The target is a Rap1a/Tai family immunity protein from the Pseudomonas syringae group. Its binding site is a largely helical surface, with acidic side chains toward one end and a hydrophobic patch, bordered by a loop, toward the other.

Target sequence: MKSVLLLGMLTFWWAGYAIADGNALLKQCQSAQQLIDGNQISSTYDAGECIGTLQATVDTLEIARHTFSNDKNKPLAPLICWPSNKVIPKTQGLRIVIKYLEQHPQELHLNGSTLAVLALAGAFPCK

The starting design is a 72-residue minibinder: GELDVDLDELSEEELREVMLPYMEARIRKRAAEARLHADDPEDLRFIDRTSERMLSAMYAFIPVYLARRRNN

Co-folded model of the target and the binder:
Amino acid sequence: MKSVLLLGMLTFWWAGYAIADGNALLKQCQSAQQLIDGNQISSTYDAGECIGTLQATVDTLEIARHTFSNDKNKPLAPLICWPSNKVIPKTQGLRIVIKYLEQHPQELHLNGSTLAVLALAGAFPCK
Amino acid sequence: GELDVDLDELSEEELREVMLPYMEARIRKRAAEARLHADDPEDLRFIDRTSERMLSAMYAFIPVYLARRRNN
Repeated sequence: MKSVLLLGMLTFWWAGYAIADGNALLKQCQSAQQLIDGNQISSTYDAGECIGTLQATVDTLEIARHTFSNDKNKPLAPLICWPSNKVIPKTQGLRIVIKYLEQHPQELHLNGSTLAVLALAGAFPCK
Repeated sequence: GELDVDLDELSEEELREVMLPYMEARIRKRAAEARLHADDPEDLRFIDRTSERMLSAMYAFIPVYLARRRNN
């Protein structure tokens, strides 16, 4: 009778199909930048995928920061220390991620979420 | 933070055992709360896709944290 509680473990070997690498993420985020700039947009679907990936990355980093920050873990627990303790505007985050991807072509084969984390955490280190 | 744990004293395996379940639970709780307010299938698919992206970012968090710890 224990049916549905064996939940999150069942599909982990299919995760690779859903995750864009850095090449795909860069293309997606270039479409998002076109949207913000008011230019002709190569793909509204790609723009949405980029924005969704960035939002999820920021939200996950915020969960980690709130969950694991304490006096014992400073400064190492949070990966990101936002200026003025406020999450940056999404347009700024977008520019940071695009710049990181453009500057690291040798990493573009890697997982897009990893690259987004590296880009944002690298831009706002805790020191 | 909600946990009173010294992350710098934990091995890589212990970090995964401590951090992943708590973060996964919070991500799933956020998704469950969002589902309570979702009425159509498109919103449900968006919530699920967002959760998958957050879980992917969560797995990326650990190696980045460990690299920072080694450089400190």

Two binder helices lie across the site. The first meets the target's Ile63, Ala64 and Phe68, while the second runs from the target's Glu49 to its Leu76 and Leu79. The binder's N-terminal tail makes backbone hydrogen bonds around the target's Thr67 and Ser69.

None of these binders has been made or tested; the structures and binding effects are all computed. In each round, a script applies mutations to the running best.

Once L20A, R45A and N72Q are introduced in round 1, the design is predicted to be a weaker binder. Binder positions 20 and 45 have no steady target contact before or after, but Gln72 gives up the packing that Asn72 had against the target's Leu76. The tail also loses backbone hydrogen bonds, so the cost cannot be pinned on one spot.

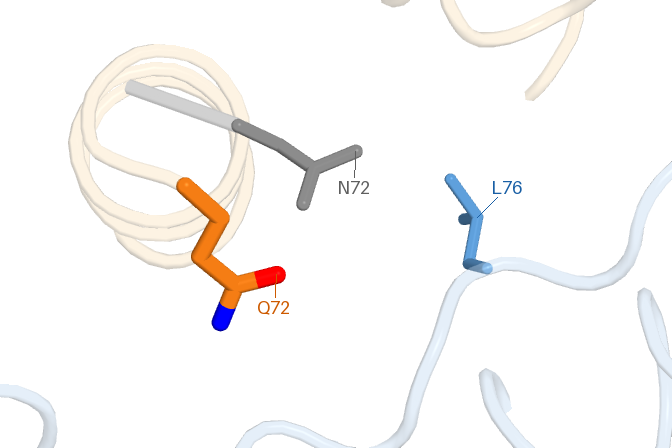
N72Q near the target's Leu76, with the old side chain in gray, the new one in orange and target residues in blue. Only one of the repeated predictions is pictured each time, with dashes for its possible hydrogen bonds; only those that persist from model to model count as bonds in the text.

In round 2, D6L and A57Q appear to leave the modelled binder worse at binding. Leu6, in the tail, picks up the target's Lys74. On the second helix, Ala57 rested against the target's Thr60, whereas Gln57 reaches its Ala56, Thr57 and Ser113 and hydrogen bonds to Thr57. These additions bring no net gain, perhaps because a long polar side chain is costly to bury where a methyl group fitted.

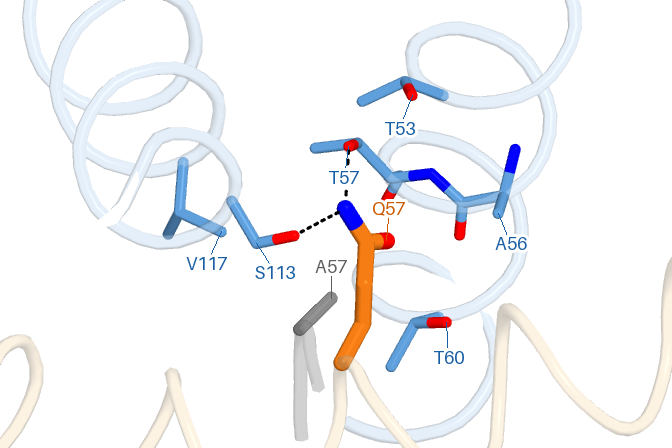
A57Q among the target's Ala56, Thr57, Thr60 and Ser113.

If G1Q, L3Y and M54S are applied in round 3, predicted binding drops sharply. Gln1 loses the backbone bond to the target's Ser69, and Tyr3 packs against the target's Phe68 and Leu76 without Leu3's hydrogen bonds. On the second helix, Ser54 keeps a backbone bond to the target's Thr60 but seems too short to cover its Ala56 and Asp59 as methionine did.

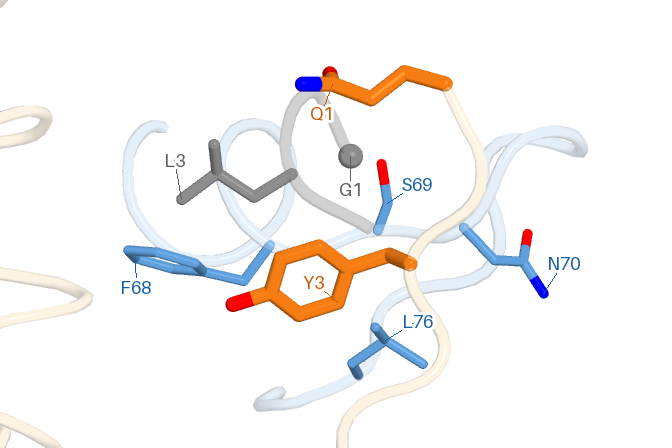
L3Y and G1Q near the target's Phe68, Ser69, Asn70 and Leu76, with the old binder laid onto the new pose.

If D8L and M23E are introduced in round 4, binding is expected to weaken greatly, and the binder can no longer be placed with confidence. Asp8 only grazed the target, but Met23, on the first helix, sat against the target's Ala64 and Phe68. Pushing a carboxylate into that greasy patch is the likelier problem.

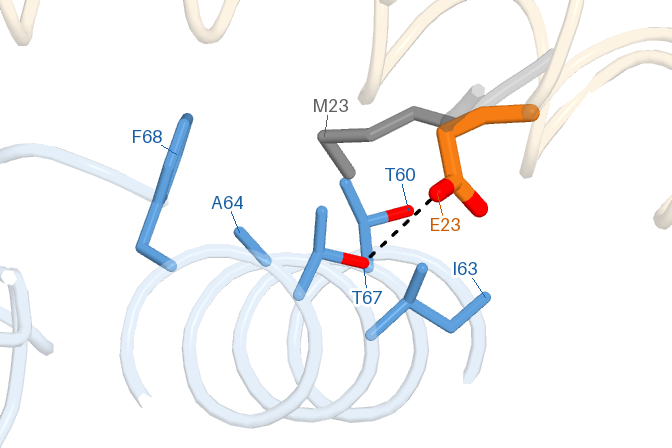
M23E beside the target's Ile63, Ala64 and Phe68.

With L3V, L7F and A60M in round 5, the design becomes a weaker binder in the prediction. Phe7 extends the old leucine's contact with the target's Phe68 to Pro75 and Leu76, but Val3 loses Leu3's hold on the target. Met60 touches the target's Thr114 just as alanine did, while the binder's nearby Ser56 loses its hydrogen bond to the target's Ser113, possibly through crowding.

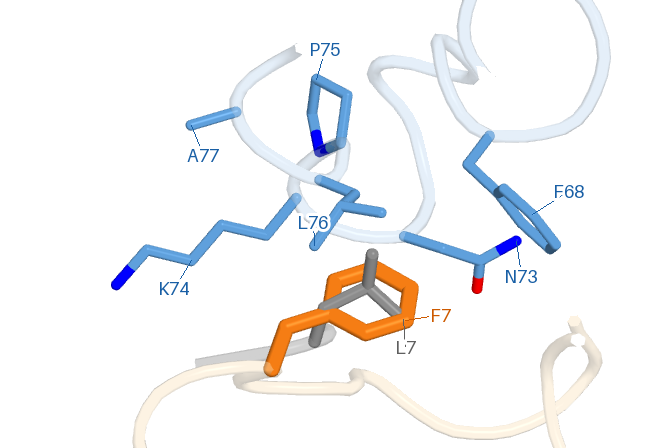
L7F beside the target's Phe68, Pro75 and Leu76.

In round 6, Y22H and F61L appear to leave the modelled binder better at binding, and this becomes the running best. His22 brushes the target's Thr67 and Phe68, where tyrosine had no steady contact. On the second helix, Phe61 touched the target's Leu61, Ala64 and Leu79; the new leucine keeps only Leu79, and the binder's Ala60 gains the target's Val117. A smaller side chain may let the helix seat more comfortably, though either mutation could be responsible.

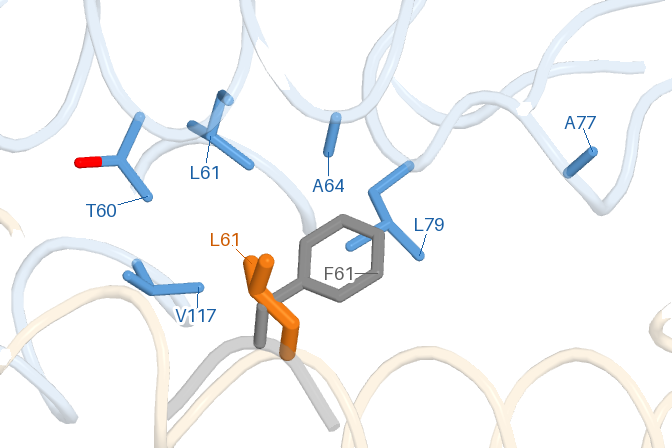
F61L among the target's Leu61, Ala64, Leu79 and Val117.

Apply R30W, V64D and Y65L in round 7, and predicted binding falls steeply, with no reliable bound arrangement. The binder's Arg30 had no steady contact in the running best. Its Val64, however, packed against the target's Val117 and Leu118, and its Tyr65 covered the target's Leu76, Ala77 and Leu79. A charge in the first spot and a smaller side chain in the second could both undermine this hydrophobic end of the interface.

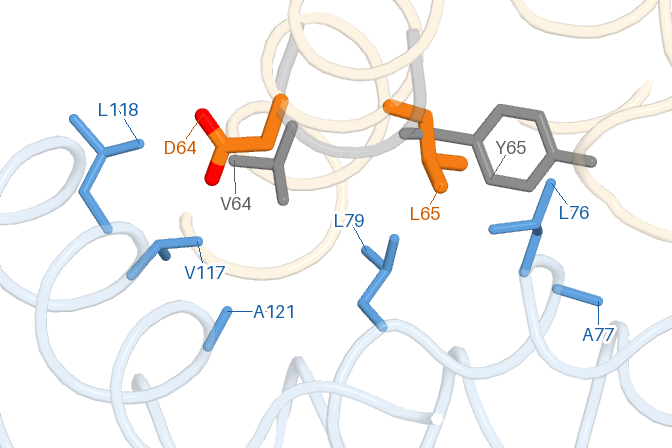
V64D and Y65L near the target's Leu76, Leu79, Val117 and Leu118, with the variant laid onto the earlier design's pose.

If L3A and M54K are introduced in round 8, binding is predicted to weaken. Lys54 preserves methionine's packing and adds a salt bridge to the target's Asp59, which looks like a good chemical match. Ala3, though, loses leucine's contacts with the target's Thr67, Phe68 and Asn70, and neighbouring backbone bonds go too. The loss in the tail may outweigh the new charge pair.

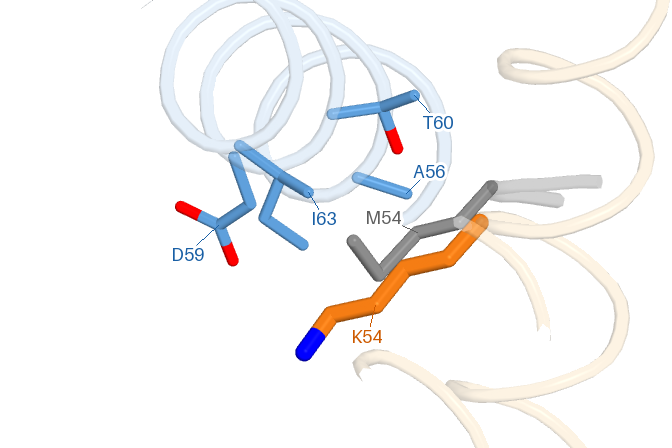
M54K beside the target's Ala56, Asp59 and Thr60.

Once G1L and M54Y are introduced in round 9, the design is predicted to be a much weaker binder. Leu1 trades a backbone bond for packing against the target's Thr67 and Phe68. Tyr54 hydrogen bonds to the target's Asp59 but loses the backbone bond to its Thr60. The binder shifts on the target, suggesting that one or both bulkier side chains fit poorly in the old arrangement.

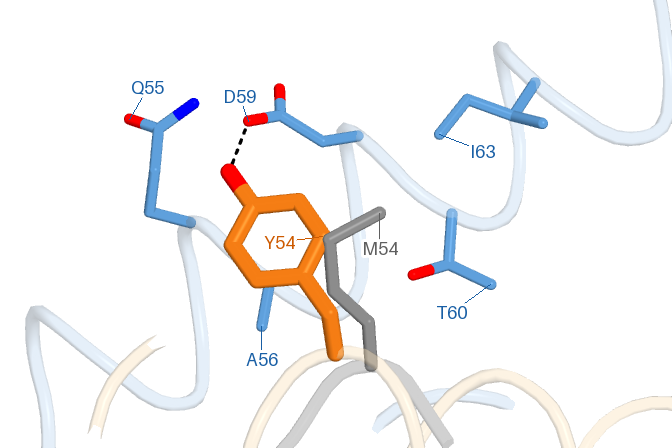
M54Y beside the target's Ala56, Asp59 and Thr60.

In round 10, L7I and M19W appear to leave the modelled binder far worse at binding. Both positions still touch the target's Phe68, and Ile7 adds its Leu76, but the backbone bond to the target's Asn73 disappears along with others in the tail. Tryptophan may be too large for this part of the first helix, although the contacts do not explain so big a drop.

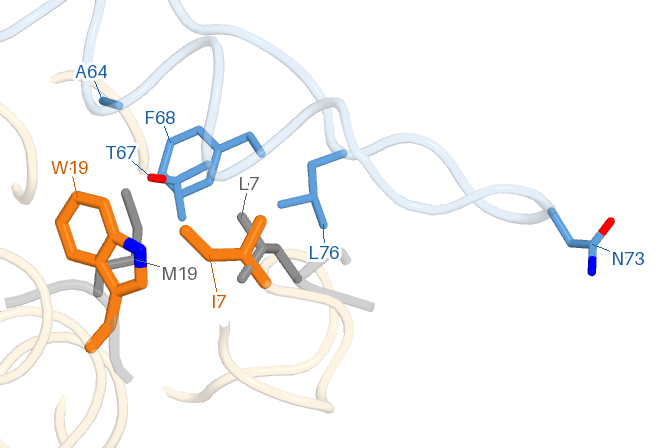
L7I and M19W around the target's Phe68, Asn73 and Leu76.

If D6Q and A60V are applied in round 11, predicted binding goes down. Binder position 6 loses only a glancing contact, and Val60 meets the same target residues as alanine, Thr114 and Val117. Branching may be awkward where the helices approach closely, though the tail again sheds backbone bonds.

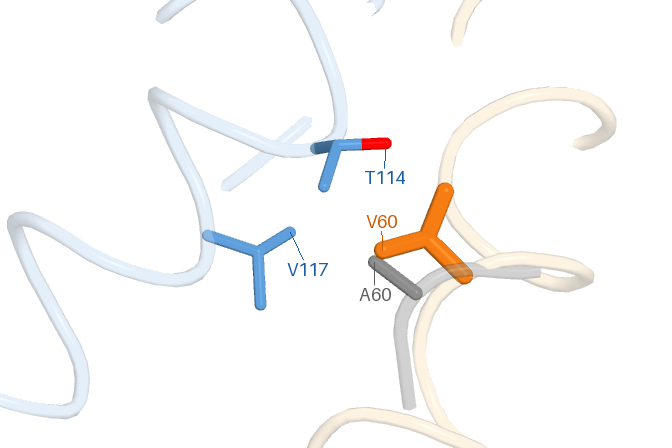
A60V against the target's Thr114 and Val117.

Introduce G1E, I27E and R69L in round 12, and binding is expected to weaken markedly. Glu1 loses glycine's bond to the target's Ser69, while Glu27 and Leu69 lose faint contacts with the target's Ile63 and Leu76, respectively. The binder shifts and more tail bonds break. Glu27 may also disturb the binder's own packing, but that is a guess.

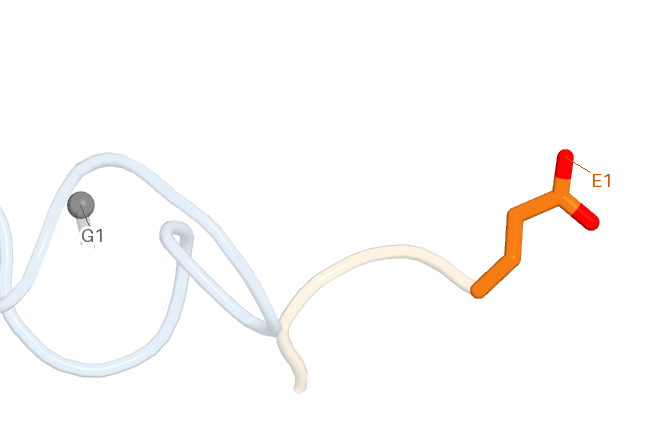
G1E with the old binder laid onto the new pose and no target residue close enough to draw.

Once L7F, T50D and M54K are introduced in round 13, the design is predicted to be a tighter binder, and it becomes the running best. Phe7 packs against the target's Phe68, Pro75 and Leu76, exchanging a backbone bond to Asn73 for one to Pro75. Lys54 again pairs with the target's Asp59. Asp50, replacing a threonine that had little contact, sits near that same aspartate, a repulsion the lysine may soften.

L7F and M54K each appeared earlier in weaker designs, both of which also replaced Leu3, so a mutation's company seems to matter. The backbone bonds at the tail's tip vanish here too, showing that they are not essential to a better prediction.

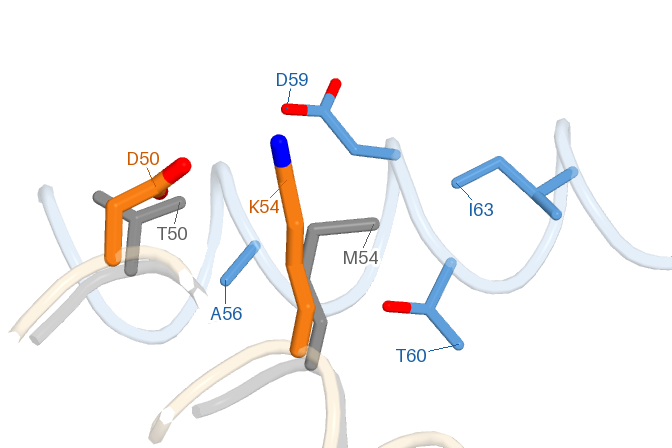
M54K and T50D near the target's Ala56, Asp59 and Thr60.

In round 14, E2P, L3A and V18F appear to leave the modelled binder no better or worse, so they are not kept. Binder position 2 is now off the target either way. Ala3 gives up packing against the target's Phe68 and Pro75, while Phe18 on the first helix gains contact with Phe68. The changes may cancel, or Leu3 may matter less with Phe7 present.

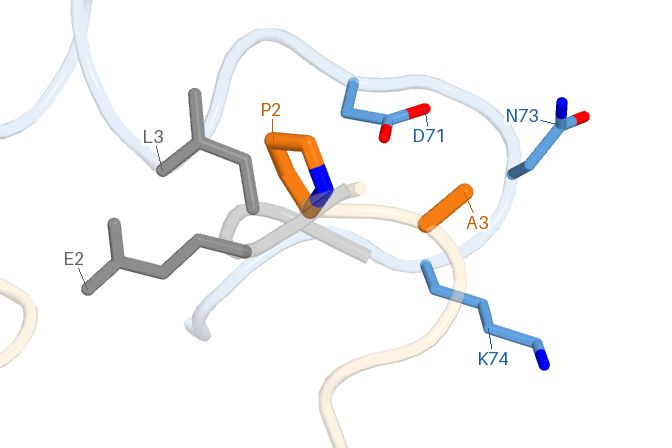
L3A and E2P near the target's Asp71, Asn73 and Lys74, with the old binder laid onto the new pose.

If A31R and L61F are applied in round 15, predicted binding falls a long way. Binder position 31 makes no steady contact in either form. The restored Phe61 reaches the target's Ala64 and Leu76 but loses leucine's contacts with its Thr60 and Val117. Together with round 6, this suggests that leucine fits better, though neither round changes it alone.

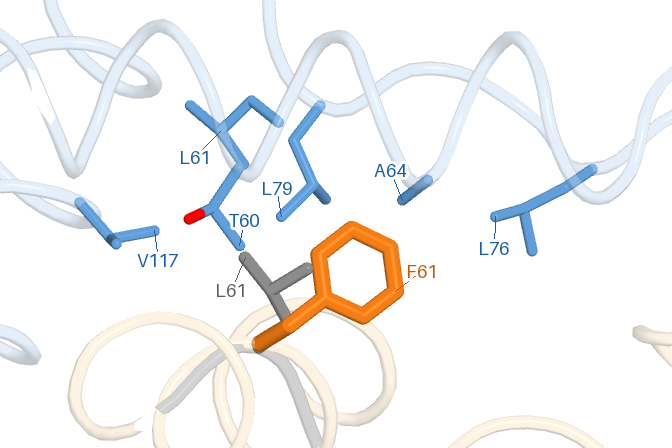
L61F among the target's Thr60, Leu61, Ala64, Leu76, Leu79 and Val117.

If R30F, M58S and L61Y are introduced in round 16, binding is predicted to weaken severely, and the binder's placement becomes uncertain. Arg30 had packed against the target's Ile63, and Met58 just brushed its Thr60. Tyr61 is the leading suspect, since it brings an aromatic ring and a hydroxyl to the mostly nonpolar spot that leucine filled.

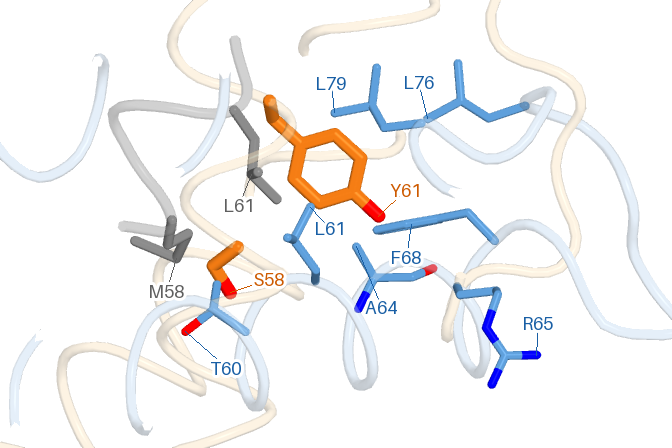
L61Y and M58S near the target's Thr60, Leu61, Ala64 and Leu79, with the variant laid onto the earlier design's pose.

With E2P and K29R in round 17, the design is predicted to be neither a tighter nor a weaker binder, and the running best stands. Neither binder position has a steady target contact before or after, which fits the flat result.

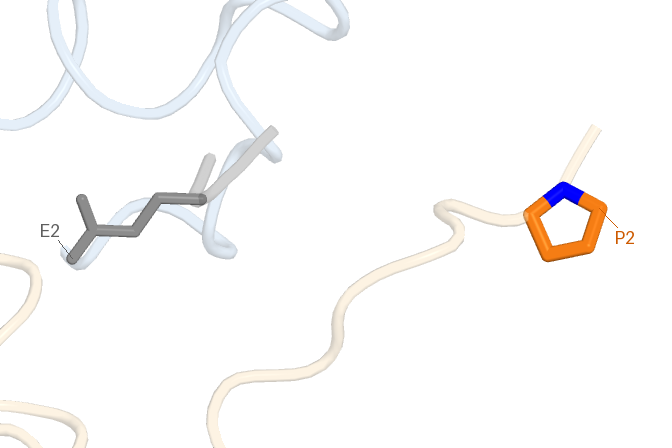
E2P with the old binder laid onto the new pose and no target residue near enough to show.

In round 18, M23K, A60M and Y65H appear to leave the modelled binder much worse at binding, without a trustworthy docked position. Lys23 brings a charge to where methionine met the target's Ile63, Ala64 and Phe68, echoing the glutamate in round 4. Met60 adds bulk by the target's Ser113 and Thr114, and His65 offers a smaller, more polar ring to its Leu76 and Leu79. Any of these could contribute.

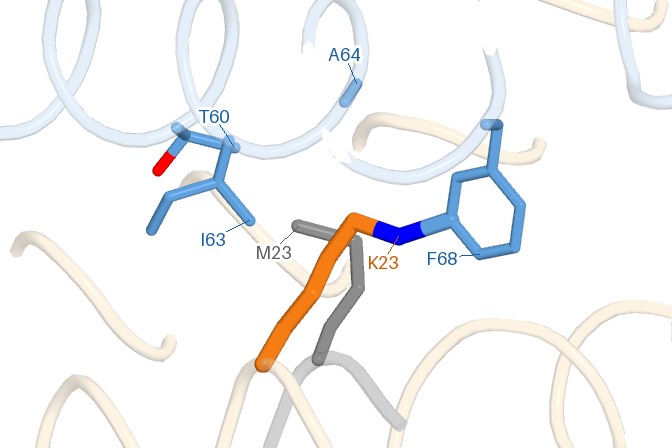
M23K beside the target's Ile63, Ala64 and Phe68.

The best design overall comes from round 13 and carries L7F, Y22H, T50D, M54K and F61L. It has a confidently modelled interface and is predicted to bind far better than the start.

Final sequence: GELDVDFDELSEEELREVMLPHMEARIRKRAAEARLHADDPEDLRFIDRDSERKLSAMYALIPVYLARRRNN

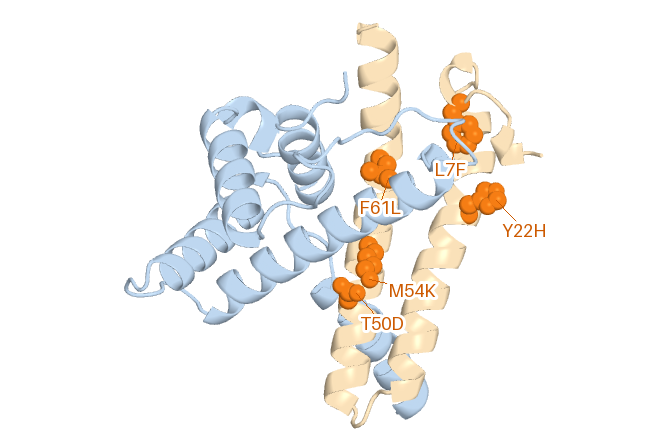
The final complex, with the target in pale blue, the binder in pale orange and side chains that differ from the start as orange spheres.

So what does this target want? The predictions favor well-fitted nonpolar cover for its hydrophobic patch. The binder's Phe7, Met19 and Met23 gather around the target's Phe68, joined by Leu3 and His22. On the second helix, Leu61, Val64 and Tyr65 cover the surface formed by the target's Leu76, Leu79, Val117 and Leu118, and small alanines are favored at binder positions 57 and 60.

At the acidic end, the favored design offers positive side chains: Arg49 and Arg53 for the target's Glu49, and Lys54 for its Asp59. The binder's Arg26 and Ser56 add hydrogen bonds to the target's Thr67 and Ser113, respectively, while the backbone bonds at the tail's tip seem expendable.

The predictions argue against charges at binder positions 23 and 64, aromatic rings at 61, extra bulk at 19, 57 and 60, and smaller replacements for Tyr65. Because every mutation arrived with others, each of these preferences remains an inference.